# Antibody variants against a Pseudonocardia core-binding domain protein

The target is a core-binding (CB) domain-containing protein from Pseudonocardia.

Target sequence: MEPQPVTEDPAGPADGVTNRLEPYVAWLATQIGDEATRRRYREVAEAFLRFSAADRGAPGTRGQRFVVAHRDRAAPETTRAAMDRLVEYDAVVRCTLPFDT

Starting antibody Fv, with heavy (H:) and light (L:) chains each numbered sequentially: VH: QVQLVQSGAEVKKPGASVKVSCKGSGYNFDAYHIHWVRQAPGQRLEWIGEINPLFGFTKYNQKFKGRVTLTVDISASTAYMELSSLRSEDTAVYYCARLLPLRKITGDNDIWGQGTLVTVSS VL: DVVMTQSPLSLPVTPGEPASISCRSSQSLLANNGINALNWYLQKPGQSPQLLIYGVSNRFSGVPDRFSGSGSGTDFTLKISRVEAEDVGVYYCMQALQLPLTFGQGTKVEIK

Modelled complex:
């Protein structure tokens, strides 16, 4: 069963970041069986949203700057792997289909 | 109910900028891309760009590169399209839309705003 | 950009009779996963566009079964088996294979 792209939490927690990530987290559950890995990826996504809300730099380098800023919480390769999933999720929800460049 | 509601008509002079808003309601706004499409009088529909509200990722039609900026205010469930350096040929109805993703077809997700007429005249 | 070409551009029809609209793309719309990324929209007078058909032949929710789509690669057809008065408007094909999304010129269907 594919996760639904829309979720409505009738009595969800007050943390707006957690609620906003529910569609991404549902998609991760279809891709990754290991719960500890899914939890780590969700935590990186939450940190990225908080970094982005405070970020005043150029949007095009934000991901790379976030990986550097997050290095004292997780190894850069671990953070990059989580960010690659965010980029993959963005492509999955895009209306276009994948094609060769 | 699920809808996209756009800001009202604008009249602008050449060289000015316009910012059109698109408020989503009745669904999880940040779960879907918002696309912007325009239609000049008697002309075909023309795609402007898209934004992922959750992560802020954007893609633009190269035709508009440097003149269009897409943003979102997640707390207001509202997307914005700003078009600068307006010319008379930018006179069009501007639509926001939540388009059906063909890669993963899950329900009935195609929704369009009512359109915003932008008139550019000297 | 993928150029989308429709014919005819104007299609006067008698109610109850069939209608057929052609759409051709400048390159194949067949994606790596086997799906042809071609959608059809109807814009009724004074309204926003509405999706009719996605992925060539799949009717969107609430679309009557008198609408059908066919084709592959670069050549696609929308058929209305029995045109009704509510079907008037401009029909657009759109490719969703790659950005920018591109539309055909439109086919204006009207009752004669």
């Amino acid at each position: 069963m594919e996760p639904q792209p829309v979720t409505e939490d009738p009595a969800g927690p007050a943390d707006g970041v957690t609620n906003r990530l529910e569609p991404y987290v549902a998609w991760l559950a279809t891709q990754i069986g290991d719960e500890a890995t899914r939890r780590r990826y969700r935590e990186v996504a939450e940190a990225f949203l908080r970094f982005s809300a405070a970020d005043r730099g150029a949007p095009g380098t934000r991901g790379q700057r976030f990986v550097v800023a997050h290095r004292d919480r997780a190894a850069p390769e671990t953070t990059r792997a989580a960010m690659d999933r965010l980029v993959e999720y963005d492509a999955v929800v895009r209306c276009t289909l994948p094609f060769d460049t | 109910q699920v809808q996209l509601v756009q800001s009202g008509a604008e009249v602008k002079k050449p060289g000015a900028s316009v910012k059109v808003s698109c408020k989503g309601s009745g669904y999880n706004f940040d779960a879907y891309h918002i696309h912007w499409v325009r239609q000049a009088p008697g002309q075909r529909l023309e795609w402007i760009g898209e934004i992922n509200p959750l992560f802020g990722f954007t893609k633009y039609n190269q035709k508009f590169k440097g003149r269009v900026t897409l943003t979102v205010d997640i707390s207001a469930s509202t997307a914005y399209m700003e078009l600068s350096s307006l010319r008379s040929e930018d006179t069009a109805v501007y639509y926001c839309a939540r388009l059906l993703p063909l890669r993963k077809i899950t329900g009935d997700n195609d929704i369009w705003g009512q359109g915003t007429l932008v008139t550019v005249s000297s | 950009d993928v150029v989308m070409t429709q014919s005819p551009l104007s299609l006067p029809v008698t109610p109850g009779e069939p209608a057929s609209i052609s759409c051709r793309s400048s390159q194949s719309l067949l994606a790596n996963n086997g799906i042809n990324a071609l959608n059809w929209y109807l814009q009724k007078p004074g309204q926003s566009p509405q999706l009719l058909i996605y992925g060539v032949s799949n009717r969107f929710s609430g679309v009557p079964d008198r609408f059908s789509g066919s084709g592959s690669g670069t050549d696609f057809t929308l058929k209305i088996s029995r045109v009704e008065a509510e079907d008037v408007g401009v029909y657009y094909c759109m490719q969703a294979l790659q950005l920018p999304l591109t539309f055909g010129q439109g086919t204006k269907v009207e009752i004669k």

All structures and binding outcomes here are computed predictions, and none was measured in an experiment.

## A to Y at position H:31, P to L at position H:101

Q: What do larger side chains in CDR-H1 and CDR-H3 do?

A: They are predicted to strengthen binding. H:A31 has no stable contact, whereas H:Y31 hydrogen-bonds to the backbone of target N19 and rests against R20 and P23. H:L101 meets target R94 and C95, which proline only grazes. The antibody shifts, and H:D30 leaves target R20. Either mutation could be responsible, and both enter the running best.

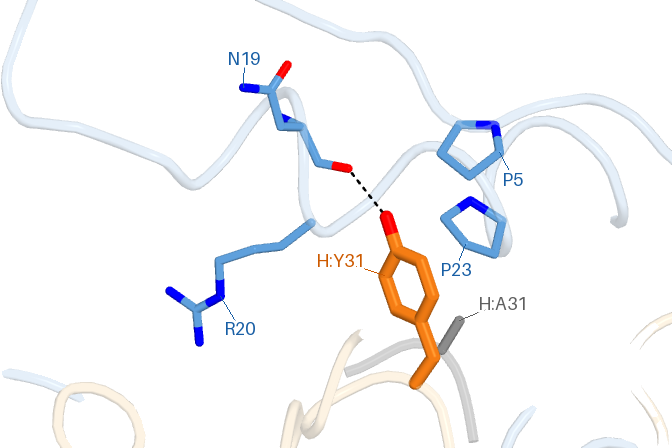
A (gray) to Y (orange) at position H:31, with target N19, R20 and P23 in blue. Throughout, dashed lines are the polar contacts of just the one model drawn; a bond that most other predictions lack is treated as absent in the text.

## Y to G at position H:31, T to S at position H:106

Q: What if that tyrosine becomes glycine and a CDR-H3 threonine becomes serine?

A: This variant is predicted to bind more tightly. H:G31 gives up the tyrosine's contacts and just brushes target V93, while H:106 makes no lasting contact either way. The pose moves and H:D30 regains target R20, but the contacts do not clearly explain the gain. Both mutations are carried forward.

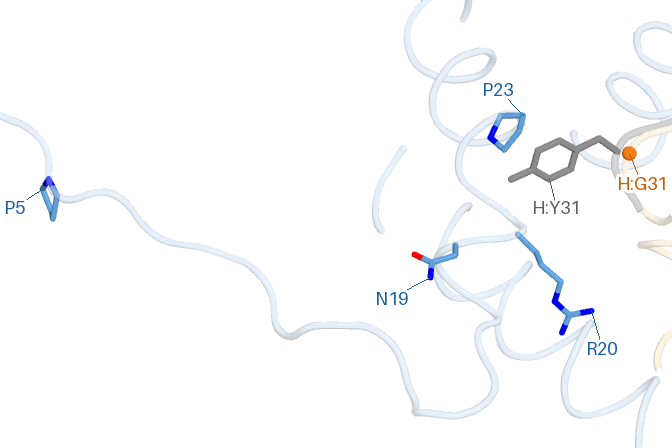
Y to G at position H:31, with target N19, R20 and P23.

## F to L at position H:57

Q: How does leucine compare with this CDR-H2 phenylalanine?

A: It is expected to reduce affinity greatly. H:F57 lies against target F48, L86, V87 and D90, while leucine keeps only F48 and D90 in a shifted pose. The broad ring probably covers this mostly hydrophobic helical surface better, and it stays.

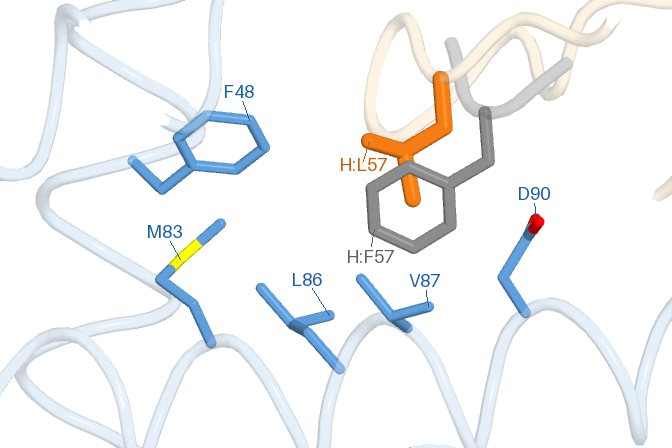
F to L at position H:57, with target F48, L86, V87 and D90.

## R to L at position H:103, L to Y at position L:30

Q: What follows from leucine in CDR-H3 and tyrosine in CDR-L1?

A: The pair is predicted to be very harmful and is dropped. H:103 loses a faint contact with target C95, and neither residue at L:30 engages the target. The pose changes, but these sparse contacts leave the large loss unexplained.

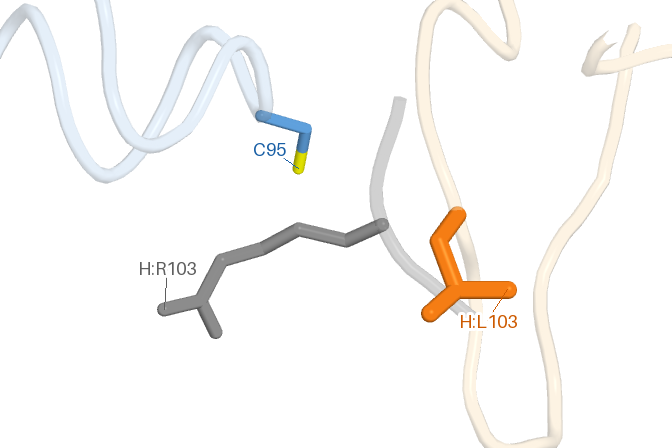
R to L at position H:103, with target C95.

## L to E at position H:54, F to Y at position H:57

Q: How does CDR-H2 fare with an added acid and hydroxyl?

A: Binding is predicted to weaken sharply. In the running best, which stands, H:L54 touches target R20 and L49, and H:F57 covers the patch around L86. The variant cannot be placed reliably, so its contacts are unknown. Burying polar groups may be costly at either position.

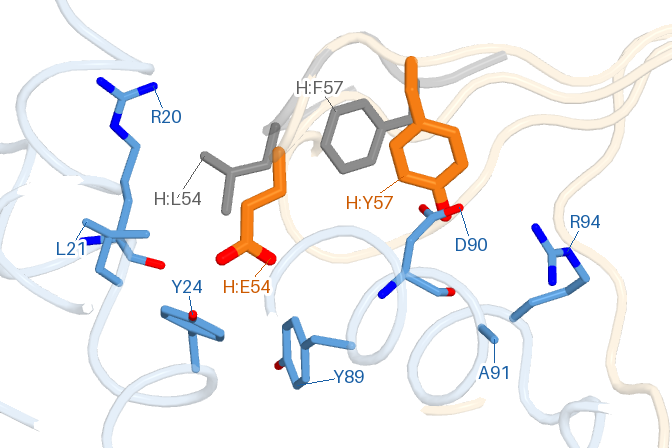
L to E at position H:54 and F to Y at position H:57, overlaid on the earlier pose, with target R20, L21, Y89 and D90.

## D to Q at position H:30, L to F at position H:102

Q: What about glutamine in CDR-H1 with phenylalanine in CDR-H3?

A: The variant is predicted to bind far more weakly and is set aside. H:Q30 keeps the contact with target R20 and adds a hydrogen bond, but lacks aspartate's complementary charge. H:L102 touches target C95 and T96, and phenylalanine only C95. Either loss could matter.

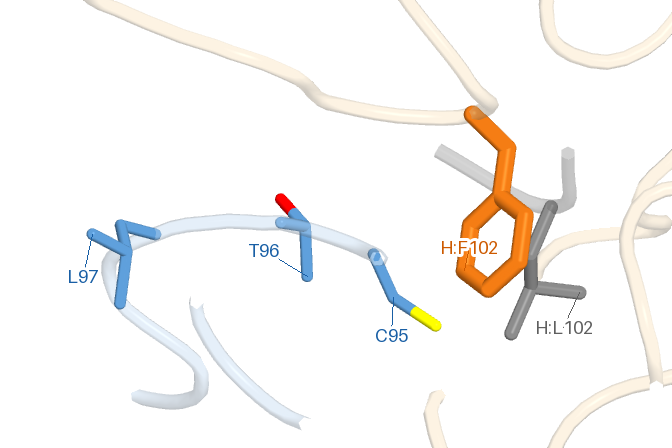
L to F at position H:102, with target C95, T96 and L97.

## F to L at position H:57, R to E at position H:103

Q: What happens when leucine at H:57 accompanies a charge reversal in CDR-H3?

A: Together they are expected to reduce affinity severely, and neither is kept. H:F57 normally covers its hydrophobic patch and H:R103 skims target C95, but the variant has no dependable pose. The leucine, very unfavorable alone, may be explanation enough.

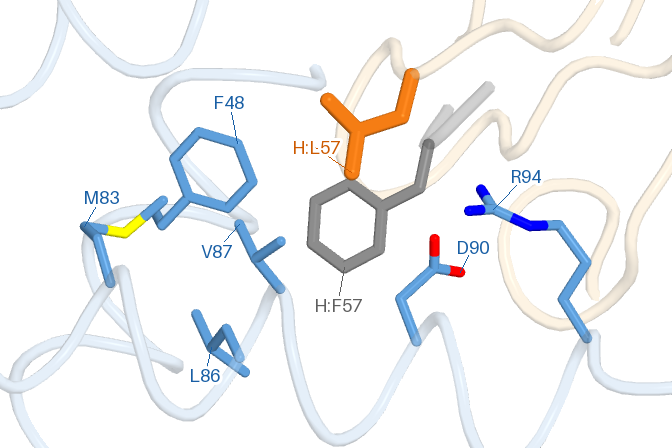
F to L at position H:57, with target F48, L86, V87 and D90.

## L to D at position H:54, L to I at position L:30

Q: How do aspartate in CDR-H2 and isoleucine in CDR-L1 perform?

A: They are predicted to weaken binding greatly and are discarded. H:D54 gains a salt bridge to target R20 but loses leucine's contact with L49, while L:30 remains unengaged. The pose shifts, bringing H:F57 onto target M83 and H:L101 onto C95. Both variants with an acid at H:54 fare badly, suggesting that hydrophobic contact matters here, though neither isolates the position.

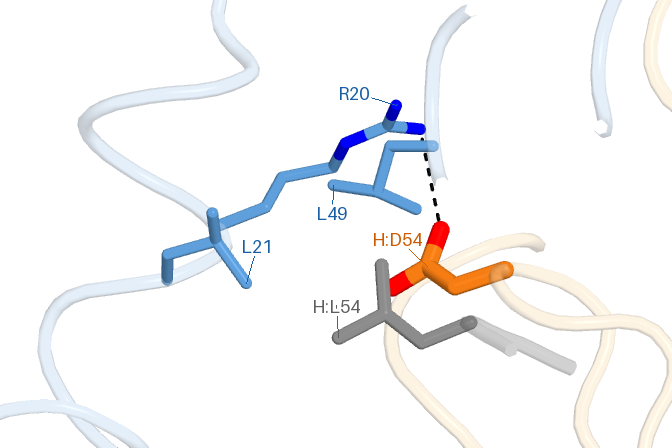
L to D at position H:54, with target R20, L21 and L49.

## T to E at position H:58

Q: What does glutamate do further along CDR-H2?

A: It is predicted to be harmless, with no real gain. Threonine makes no stable contact and glutamate only grazes target P59, so the position seems peripheral. The running best keeps threonine.

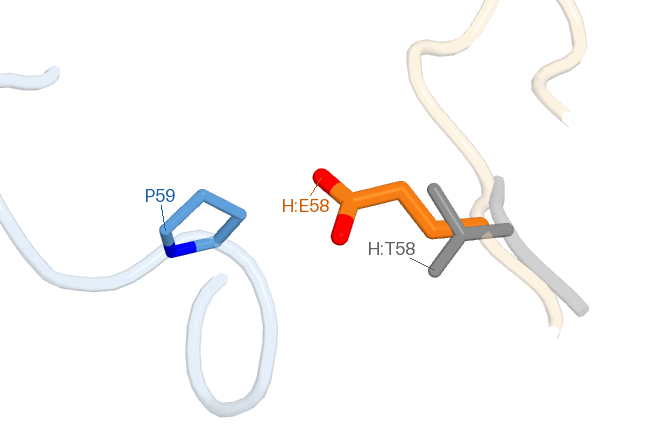
T to E at position H:58, with target P59.

## F to Y at position H:55

Q: What is the effect of a hydroxyl on this CDR-H2 ring?

A: The mutation is predicted to be very harmful. H:F55 nestles among target L21, F48, L49, L86 and Y89, whereas the tyrosine variant finds no trustworthy placement. This hydrophobic pocket may lack room or a partner for the hydroxyl. Phenylalanine stays.

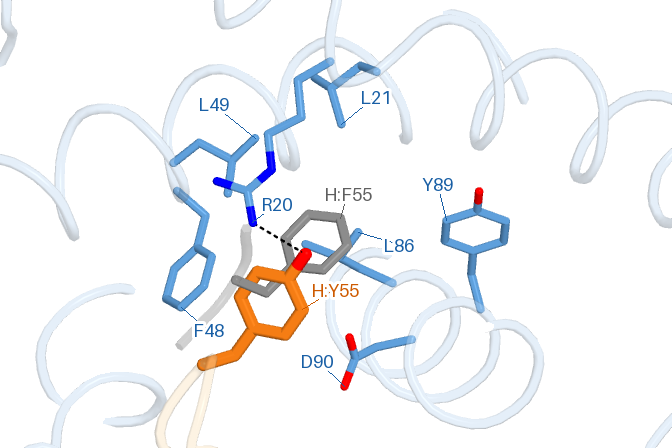
F to Y at position H:55, with target L21, F48, L49, L86 and Y89.

## L to I at position H:101

Q: Does moving the branch of this CDR-H3 side chain matter?

A: Predicted binding is about the same. Both isomers lightly touch target R94, C95 and T96, probably too loosely for their shapes to matter. Leucine is retained.

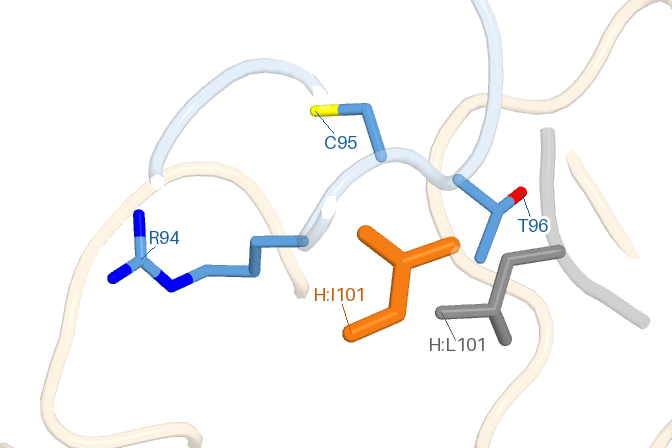
L to I at position H:101, with target R94, C95 and T96.

## E to Y at position H:50, L to M at position H:102

Q: What comes of tyrosine in CDR-H2 with methionine in CDR-H3?

A: The pair is expected to reduce affinity sharply and is not kept. H:Y50 touches target C95 and removes a close like charge beside D90, but forfeits glutamate's salt bridge to R94. H:M102 trades target C95 and T96 for P98. As the antibody shifts, H:D30, H:H33 and H:F55 lose target R20, V93 and L21, respectively. The salt bridge may anchor the pose, although methionine could share the blame.

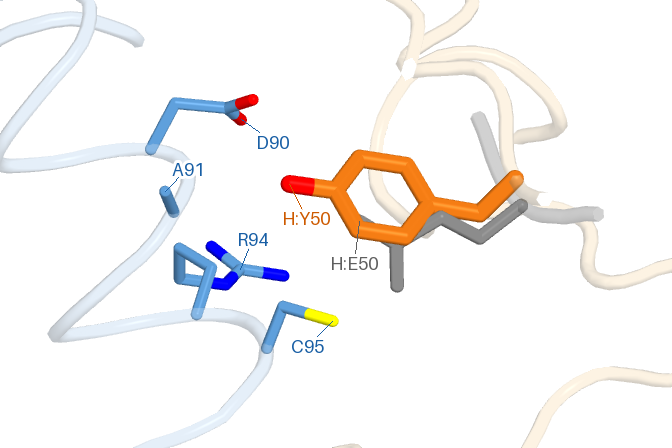
E to Y at position H:50, with target D90, R94 and C95.

## F to M at position H:55

Q: How does a flexible hydrophobic chain compare with the ring?

A: Methionine is predicted to weaken binding greatly. It retains target L86 and Y89 but loses L21, F48 and L49. Hydrophobicity without the ring's shape seems insufficient, and H:F55 remains.

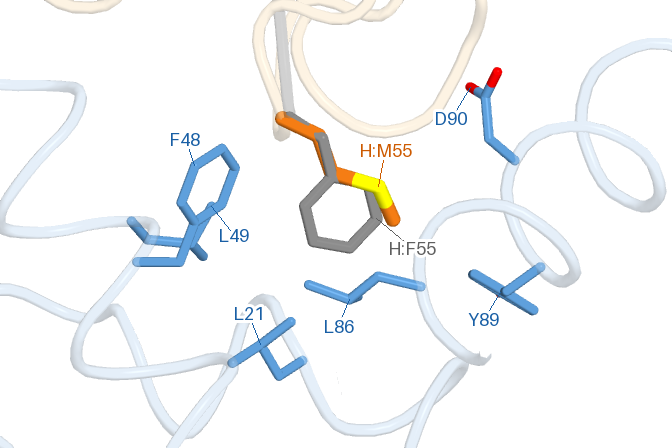
F to M at position H:55, with target L21, F48, L49, L86 and Y89.

## L to F at position H:102, R to L at position H:103

Q: How do these neighboring CDR-H3 mutations behave together?

A: The variant is predicted to bind more weakly, so the running best stands. H:F102 keeps target C95 but loses T96, while H:L103 settles against C95, which arginine only brushes. That closer contact apparently cannot offset losing T96 or the positive charge.

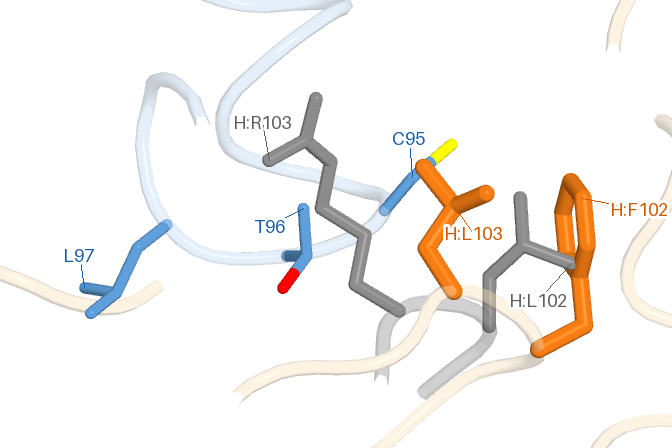
L to F at position H:102 and R to L at position H:103, with target C95, T96 and L97.

## N to R at position H:52, F to N at position H:57

Q: What do arginine and asparagine bring to CDR-H2?

A: They are predicted to be very harmful and are dropped. H:N52 hydrogen-bonds to target D90 and H:F57 covers the adjacent hydrophobic patch, but the variant's placement is too uncertain to assign contacts. Arginine may be too long despite its suitable charge, or asparagine too small and polar.

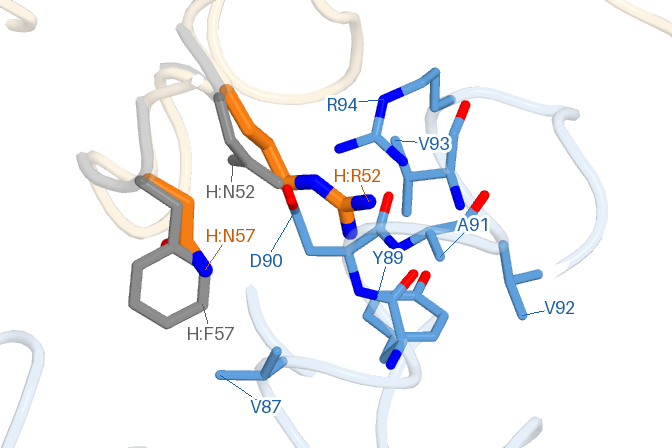
N to R at position H:52 and F to N at position H:57, overlaid on the earlier pose, with target V87, D90 and R94.

## G to V at position H:56

Q: What if valine replaces the glycine between the CDR-H2 phenylalanines?

A: It is expected to enhance affinity and joins the running best. Glycine has no lasting contact, but now both H:V56 and H:F55 make backbone hydrogen bonds to target R62. Valine may therefore act by restricting the loop to a suitable shape.

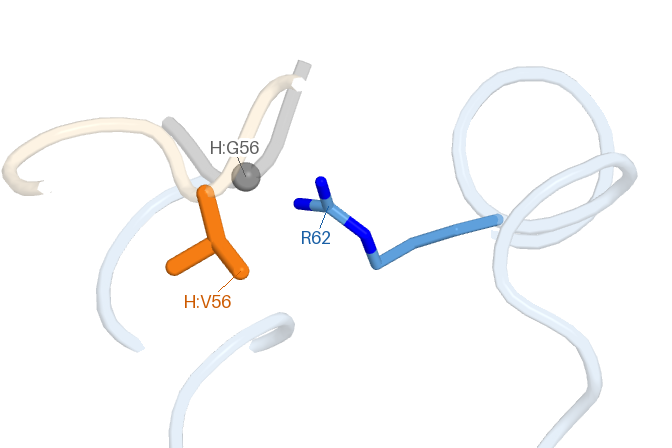
G to V at position H:56, with target R62.

## The overall best and what the target favors

The overall best is predicted to bind far more tightly than the start. Its net mutations are A to G at position H:31, G to V at position H:56, P to L at position H:101 and T to S at position H:106.

Final sequence: VH: QVQLVQSGAEVKKPGASVKVSCKGSGYNFDGYHIHWVRQAPGQRLEWIGEINPLFVFTKYNQKFKGRVTLTVDISASTAYMELSSLRSEDTAVYYCARLLLLRKISGDNDIWGQGTLVTVSS VL: DVVMTQSPLSLPVTPGEPASISCRSSQSLLANNGINALNWYLQKPGQSPQLLIYGVSNRFSGVPDRFSGSGSGTDFTLKISRVEAEDVGVYYCMQALQLPLTFGQGTKVEIK

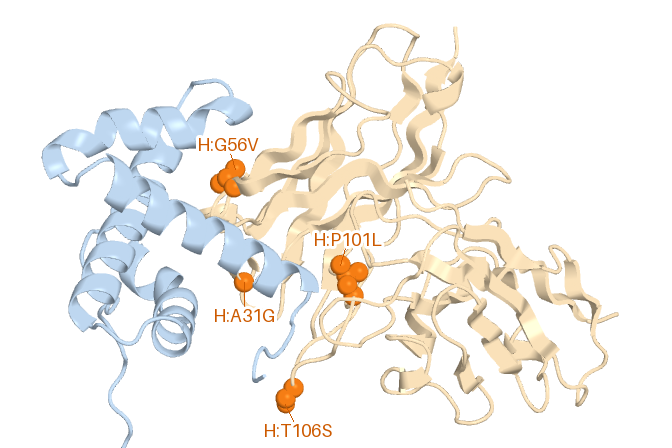
The final complex, with the target pale blue, the binder pale orange and side chains that differ from the start as orange spheres.

The predictions favor an interface built around CDR-H2. Single mutations support phenylalanine at H:55, among target L21, L49, L86 and Y89, phenylalanine at H:57, against F48, L86 and V87, and valine between them, where the backbone meets target R62.

Paired mutations suggest, less firmly, keeping hydrophobic H:L54 against target L49, the small amide H:N52 at D90, and the acids H:D30 and H:E50 opposite R20 and R94. They also favor H:L102 and H:R103 along target C95 to P98.

There is some freedom at H:58, which accepts glutamate, and H:101, which accepts isoleucine. The predictions argue against shrinking the two rings, making the hydrophobic CDR-H2 side chains polar, or trading hydrophobic contact for a salt bridge.